# Minibinder mutations against an alginate lyase 2 domain-containing protein

The target is an alginate lyase 2 domain-containing protein.

Target sequence: MGFKQQILLTLATATCALAVSPVGSGSWTSVDPEFDVQECAGGTVSGSTFKLPESPNGSTSGSGCSNGHLRAERRYKNDYSSGVHQFGGQFKITSMGGNKVDLKQTFNGDDGPWFMMAVKDSGDLYNVEGGDTIASGVATVGQTVTINTVHDADSSSFDVYVNGNKTYSTSSVGGSYYDKFGAYTTDSGSGPITVEWTDISFWTQ

Starting binder sequence: GSSLDSPANKRRVKELYEELKRLRRKIYKEAKEGNRAEARRYYQEYERALAELKRLGGDDFSLNDDEIMAMLKR

Predicted structure:
Amino acid sequence: MGFKQQILLTLATATCALAVSPVGSGSWTSVDPEFDVQECAGGTVSGSTFKLPESPNGSTSGSGCSNGHLRAERRYKNDYSSGVHQFGGQFKITSMGGNKVDLKQTFNGDDGPWFMMAVKDSGDLYNVEGGDTIASGVATVGQTVTINTVHDADSSSFDVYVNGNKTYSTSSVGGSYYDKFGAYTTDSGSGPITVEWTDISFWTQ
Amino acid sequence: GSSLDSPANKRRVKELYEELKRLRRKIYKEAKEGNRAEARRYYQEYERALAELKRLGGDDFSLNDDEIMAMLKR
Repeated sequence: MGFKQQILLTLATATCALAVSPVGSGSWTSVDPEFDVQECAGGTVSGSTFKLPESPNGSTSGSGCSNGHLRAERRYKNDYSSGVHQFGGQFKITSMGGNKVDLKQTFNGDDGPWFMMAVKDSGDLYNVEGGDTIASGVATVGQTVTINTVHDADSSSFDVYVNGNKTYSTSSVGGSYYDKFGAYTTDSGSGPITVEWTDISFWTQ
Repeated sequence: GSSLDSPANKRRVKELYEELKRLRRKIYKEAKEGNRAEARRYYQEYERALAELKRLGGDDFSLNDDEIMAMLKR
């Protein structure tokens, strides 16, 4: 009896799904929310690859496109207003000619893009919402970076972990939140950029 | 040294980030309540504050989500 197929299926399935682990205290329950893809002004999402051109060169008629900015993002349908929620993912910038690109948002439907982690061409990560540095020089081209965000909406605390280390903390406000990631320019940001996002995970307590 | 790096300039930049956050909350609130004219008035104030932030060398602040822009169009 040939059981080699079962061994191969078991190994392939079990080992690839668990690269990013939850951080912070307590017990975490894995969840797998649905998402919409948002491609604007020439931004493209192809599997794990998120790309922006140097400047707008495509349609702005799609979802998320009315401000005309370059966008290649997943908008997760994990809207919450209470409880403890964690995002985890890995990214690698494989090319970057632009000056600054937003990579991860924790968006508040009542207060706007309350948290936006952007990368500068220096490799610095910072929160656009106030200008605070999250981590210096970690996200240069070719580097794999693990990001976890832990949001306790009940106690109004928001923490960012870079490569497993808590590097940024702030207080949140009330409202309904959801997660986005990919690549997105702001008014002062520019493409081009190619970023790979892998090992995406969500947890609740 | 640049005059944009002065302590007074840095304090003004932080004040503008807080003002921009307050204005954005008002824009969202008014738009969700169907008060599009009020939302547009706050958006004009927001644009002026953002222009001042940029002039003072502030890094960035964005009203960059499509949902808010769609609300302003309705």

All structures and binding effects described here are computer predictions, not experimental measurements.

## Helix 1 and the polar contacts

The first design carries Y17E/D60L/N64H/D66Q, and with these mutations in place the target is predicted to be engaged far worse than by the parent, here the starting binder. In the parent, binder Y17 rests on target G130, and binder D60 forms a salt bridge with target K100 and hydrogen bonds to T186 and S188. Binder D66 hydrogen bonds to the target's G64–S66 loop, while binder N64 makes only glancing contact. The variant has no reliable pose. Leucine cannot replace the polar contacts of D60, which is a plausible cause, but the four mutations cannot be separated.

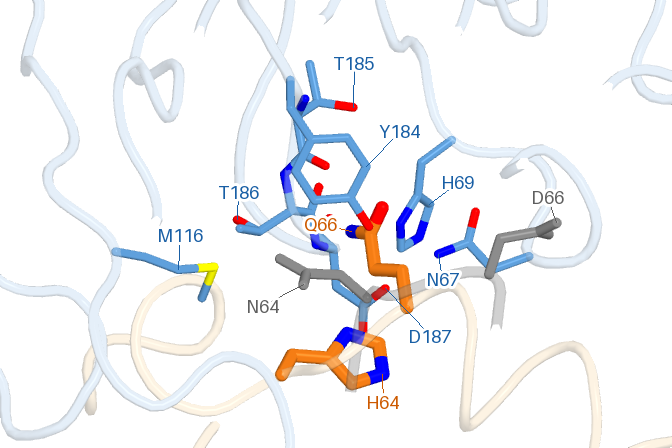
D66Q and N64H laid onto the parent's pose near target N67, H69, Y184 and T186, with old side chains in gray, new ones in orange and target residues in blue. Dashes in these pictures mark polar contacts in a single prediction; the text goes by what most predictions agree on, which may be fewer bonds.

With R24L/R25Q/F61R/A70R, predicted binding weakens. In helix 1 of the parent, R24 forms a salt bridge with target E129, hydrogen bonds to the backbone of D111 and lies against P113. Binder F61 also rests on target E129, binder R25 only grazes target D110 and D111, and binder A70 has no consistent contact. No dependable pose emerges for the variant. Removing two positive charges beside an acidic surface may contribute, although no single mutation can be blamed.

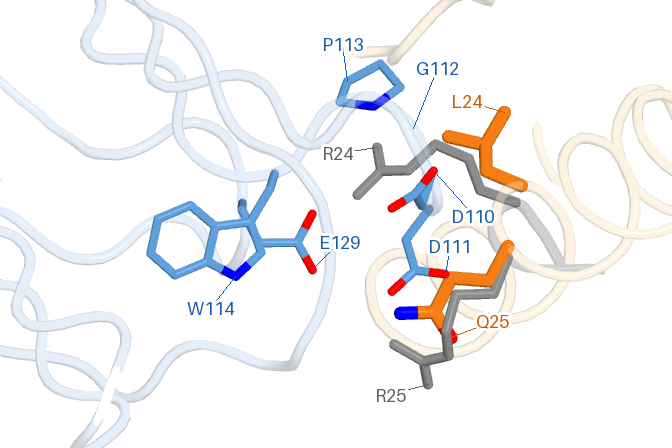
R24L and R25Q beside target D110, D111, P113 and E129.

The Y28M variant shows neither gain nor loss in predicted binding, and the parent is retained. The binder's tyrosine lies against target G109, D110 and G112, whereas methionine only brushes D110. Since that packing is lost at no evident cost, the ring appears to contribute little in this background.

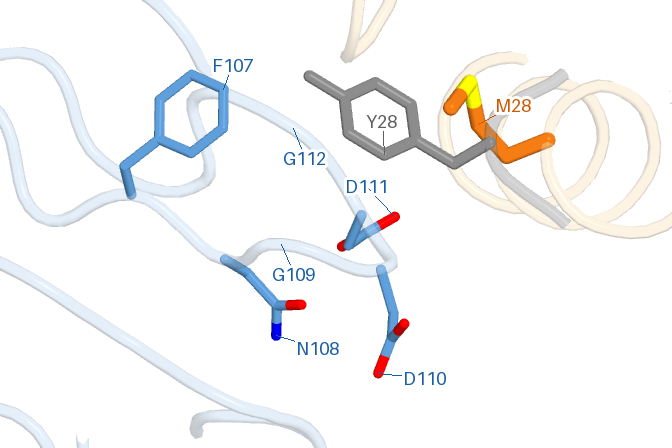
Y28M next to the target segment from F107 to G112.

The binder bearing D59A is predicted to engage the target less tightly than the parent does. D59, in the binder loop between helices 2 and 3, rests against target Y126 and hydrogen bonds to it. Alanine has no side-chain group that can accept that bond, which may explain the decline, though the variant's pose is too uncertain to confirm it.

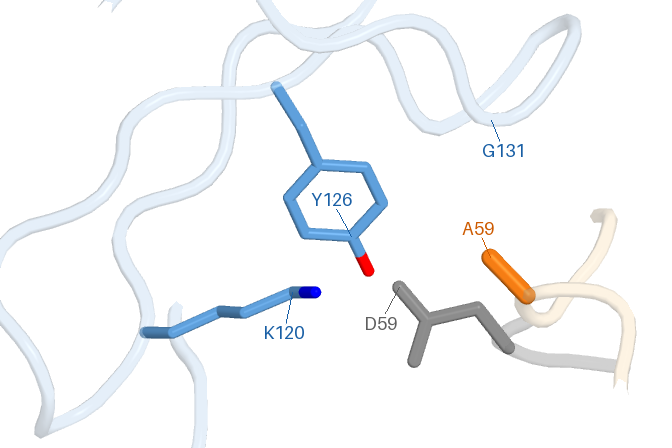
D59A near target K120, Y126 and G131.

With R25Q alone in place, the modelled engagement is worse than the parent's, and the binder cannot be placed reliably. Binder R25 only skims target D110 and D111, so direct contacts do not explain the loss. One possibility is that its charge attracts these aspartates at a distance, as neutral glutamine cannot.

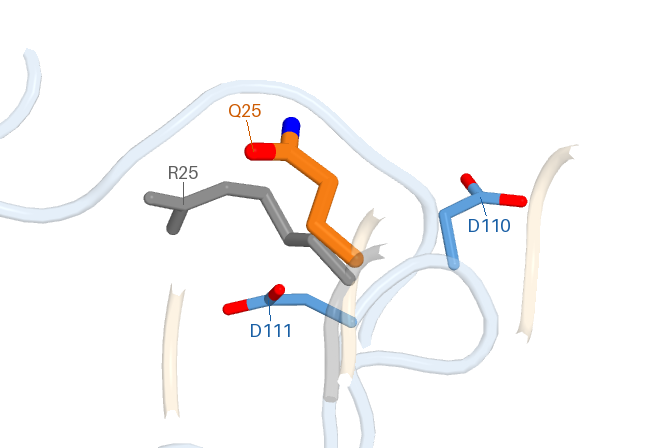
R25Q opposite target D110 and D111.

With R25K, computed binding also weakens, again without a dependable pose. Lysine retains the positive charge, so charge alone cannot account for both results at binder position 25. The longer reach or broad guanidinium group of arginine may matter, but the parent's faint contacts leave this unresolved.

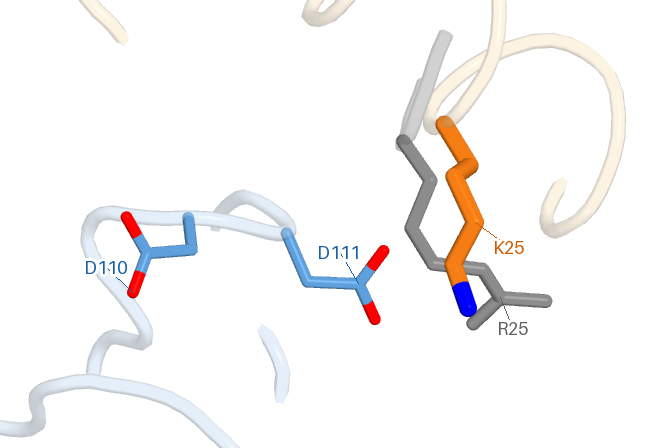
R25K opposite target D110 and D111.

The R25Y/F61Y/S62N/K73T variant is predicted to bind worse and is dropped. In the parent, binder F61 leans on target E129, binder S62 sits loosely near target P113, M116, E129 and D187, and binder K73 has no lasting contact. The variant's placement is uncertain. The result agrees with the earlier sensitivity of R25, but says little about the other mutations individually.

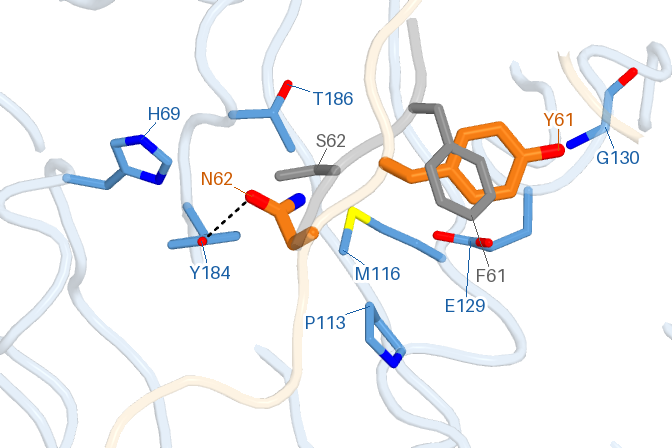
S62N and F61Y near target P113, M116, E129 and Y184.

## The binder loop and the surface around target P113

The binder bearing S62Y is predicted to engage the target more tightly than the parent does, and it becomes the new parent. Where serine made only marginal contact, tyrosine packs against target H69, P113 and T186 and hydrogen bonds to the backbone of D187. Binder R24 loses its packing against target P113. The gain probably comes from filling underused space with a ring that offers both a broad packing surface and a polar tip.

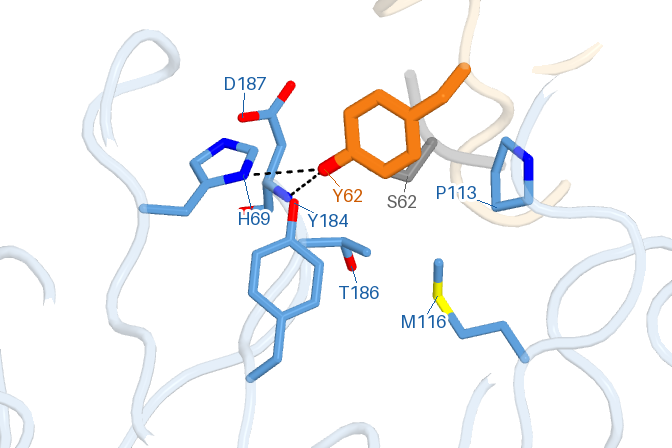
S62Y among target H69, P113, Y184, T186 and D187.

With D59A in place on this background, the target is predicted to be engaged worse than by the parent. Here binder D59 forms a salt bridge with target K100 and hydrogen bonds to Y126 and S188, while alanine merely brushes Y126 and G131. Other contacts rearrange: binder Y62 gains a hydrogen bond to target Y184, for example, and binder R25 loses its packing on target V173. The decline in both backgrounds suggests that the carboxylate is useful at this basic and hydroxyl-bearing patch.

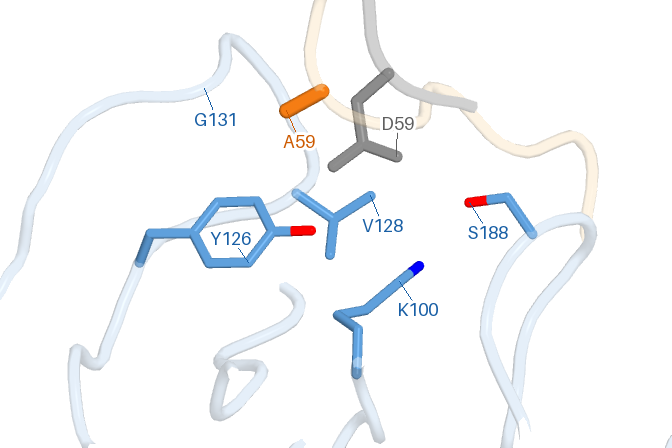
D59A near target K100, Y126, G131 and S188.

With K21Y/Y28M/K32E/Y62Q, predicted binding weakens sharply and no reliable pose remains. In the parent, binder K21 only grazes the target, binder Y28 lies on target D110 and D111, and binder K32 forms a salt bridge with target D110. K32E puts a negative charge opposite that aspartate, and Y62Q removes the ring that lies on target P113. Either could be costly, but neither is isolated here.

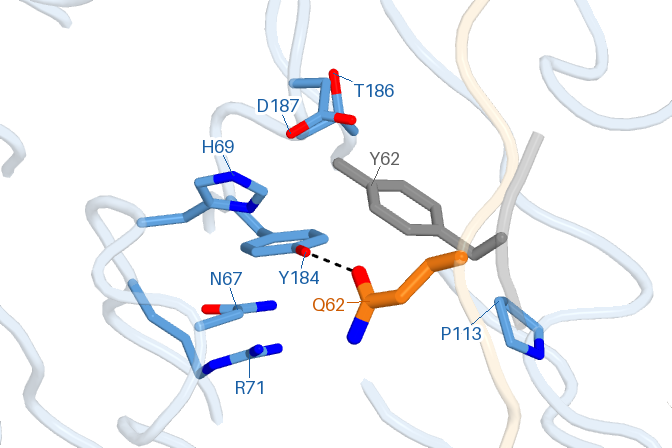
Y62Q near target H69, P113, Y184 and T186.

## The target's D110–P113 and G64–N67 loops

The R24K variant is predicted to bind far better and is carried forward as the parent. The binder's arginine formed salt bridges with target D111 and E129 and a hydrogen bond to the D111 backbone. Lysine keeps the bridge to E129, but hydrogen bonds to the backbone of P113 and packs against that proline. Elsewhere, binder D59 trades its salt bridge with target K100 and hydrogen bond to Y126 for a bridge with K120. Binder D60 gains a hydrogen bond to target Y126, and binder Y17 reaches target G131. The compact ammonium group may fit between P113 and E129 better than a guanidinium does, though the wider rearrangement could share in the gain.

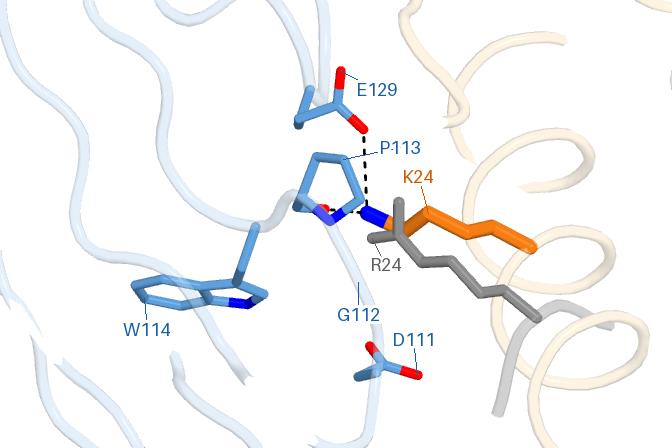
R24K beside target D111, G112, P113 and E129.

The binder bearing K24H/R25Y/F61H/Y62I is predicted to engage the target far less tightly than the parent does, and its pose is unresolved. In this parent, Y62 hydrogen bonds to target N67 and Y184 and packs against a surface that includes P113, M116 and T186. Isoleucine has neither the reach nor the hydroxyl for that role. Histidine at binder position 24 is short and mostly uncharged, making it a poor partner for target E129. R25 and F61 change too, so the loss cannot be apportioned.

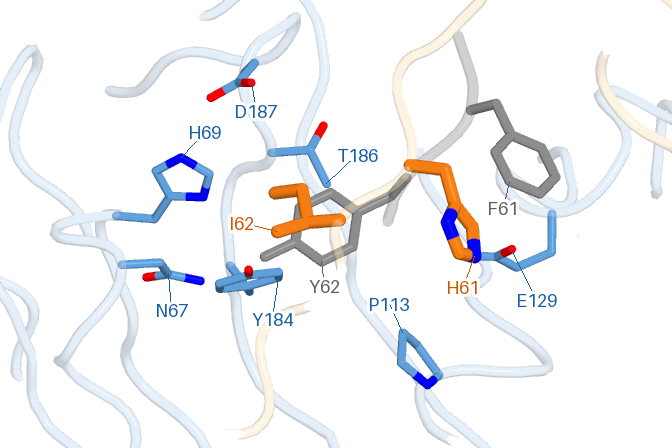
Y62I and F61H near target N67, P113, E129 and Y184.

With K32R in place, the target is predicted to be engaged about as well as by the parent, which is retained. Both binder side chains hydrogen bond to the backbone of target D110, and the salt bridge moves from D110 to D111. The adjacent aspartates appear to accommodate either basic residue.

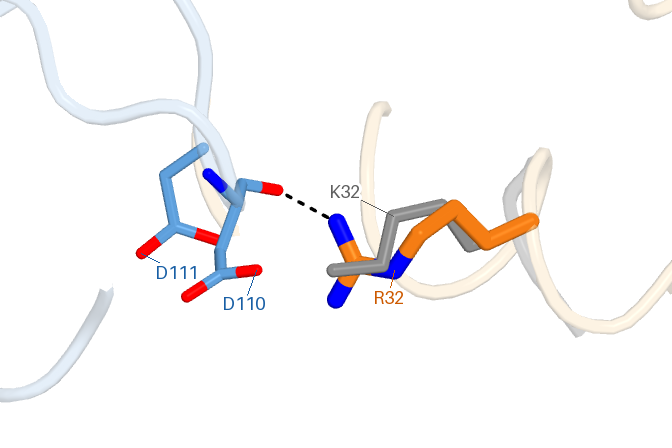
K32R beside target D110 and D111.

With K32R/L63M/N64G/D66Q, predicted binding improves, and all four mutations pass into the new parent. Binder R32 behaves as it did alone. Binder M63 brushes target P113, where leucine had no steady contact, and glycine at binder position 64 gives up most of the asparagine's packing on that proline. At the start of helix 3, binder D66 hydrogen bonded to target S66 and packed on S66 and N67. Binder Q66 keeps these contacts and adds hydrogen bonds to the backbone of target G64, S66 and N67.

Glutamine is longer than aspartate and can donate as well as accept hydrogen bonds, which suits an exposed backbone. Because K32R alone made no clear difference, the gain probably involves the other mutations, but none is isolated. D66Q also appeared in the first design, so it does not ensure a gain.

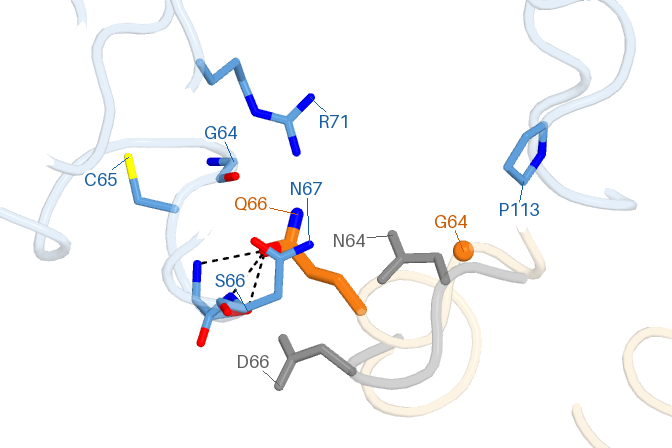
D66Q and N64G near the target's G64–N67 loop, R71 and P113.

## The surface around target K100 and E129

The D60S variant is predicted to bind far worse and is set aside. Binder D60 forms a salt bridge with target K100 and hydrogen bonds to Y126 and S188, whereas serine only skims V128 and S188. The pose shifts: binder D59 takes up hydrogen bonds to target Y126 and S188 but loses its bridge to K120, and binder K24 loses its bond to the target P113 backbone. The aspartate thus appears to anchor the loop in a way that a short, neutral side chain cannot.

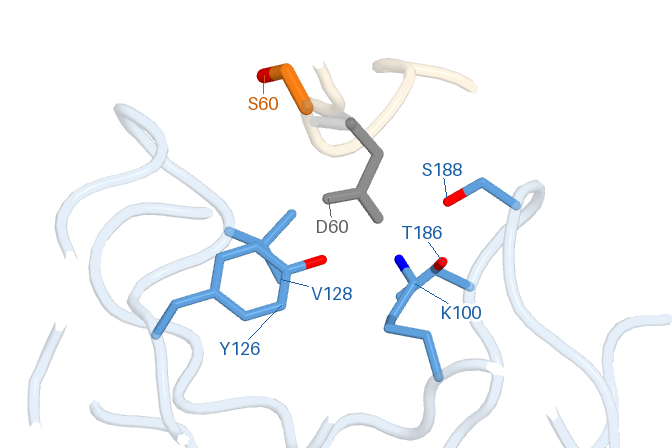
D60S near target K100, Y126, V128 and S188.

The binder bearing F61V is predicted to engage the target far less tightly than the parent does, with no trustworthy pose. Binder F61 packs only against target E129, and that modest contact does not fully explain so large a loss. The ring may also support the loop between D60 and Y62, a role that small, branched valine might fill poorly.

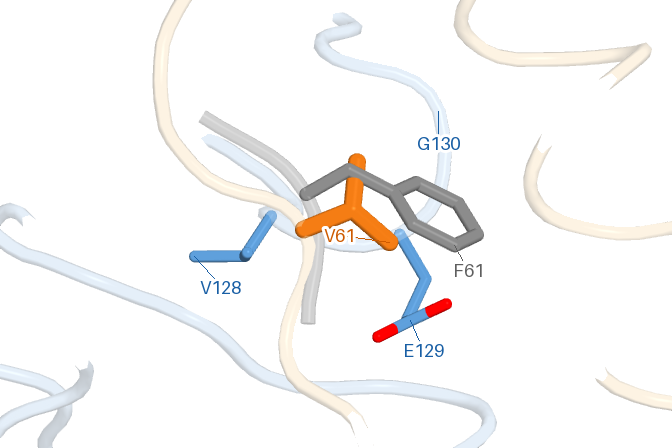
F61V beside target V128, E129 and G130.

## What the predictions favor at this interface

The best design carries R24K/K32R/S62Y/L63M/N64G/D66Q. It has a confidently modelled interface and is predicted to bind far better than the starting binder.

Final binder sequence: GSSLDSPANKRRVKELYEELKRLKRKIYKEAREGNRAEARRYYQEYERALAELKRLGGDDFYMGDQEIMAMLKR

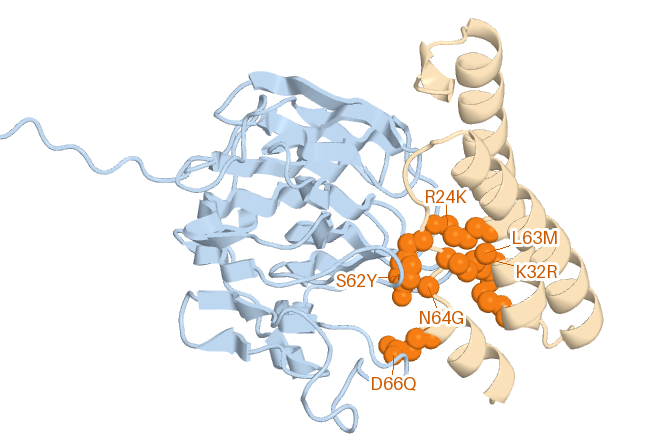
The final complex, with the target in pale blue, the binder in pale orange and side chains that differ from the start as orange spheres.

The predictions favor basic residues on helix 1, facing target D110, D111 and E129. Lysine is preferred at binder position 24. Arginine is preferred at 25, where in the final design it bridges to target D111 and packs on V173. Either serves at 32, and position 28 tolerates methionine in the starting background.

In the binder loop, they favor aspartates at 59 and 60 for the patch formed by target K100, K120, Y126 and S188. These are followed by phenylalanine at 61 against target E129, and tyrosine at 62 against target P113, M116, Y184 and T186. Binder Q66 suits the backbone of the target's G64–N67 loop, although it is supported only in combination with R32, M63 and G64.

The changes to avoid, according to these predictions, are neutralizing binder D59 or D60, shrinking F61 and replacing R25, even with lysine. Removing the ring at 62 or the positive charge at 24 or 32 also looks unfavorable, on the weaker evidence of combined mutations.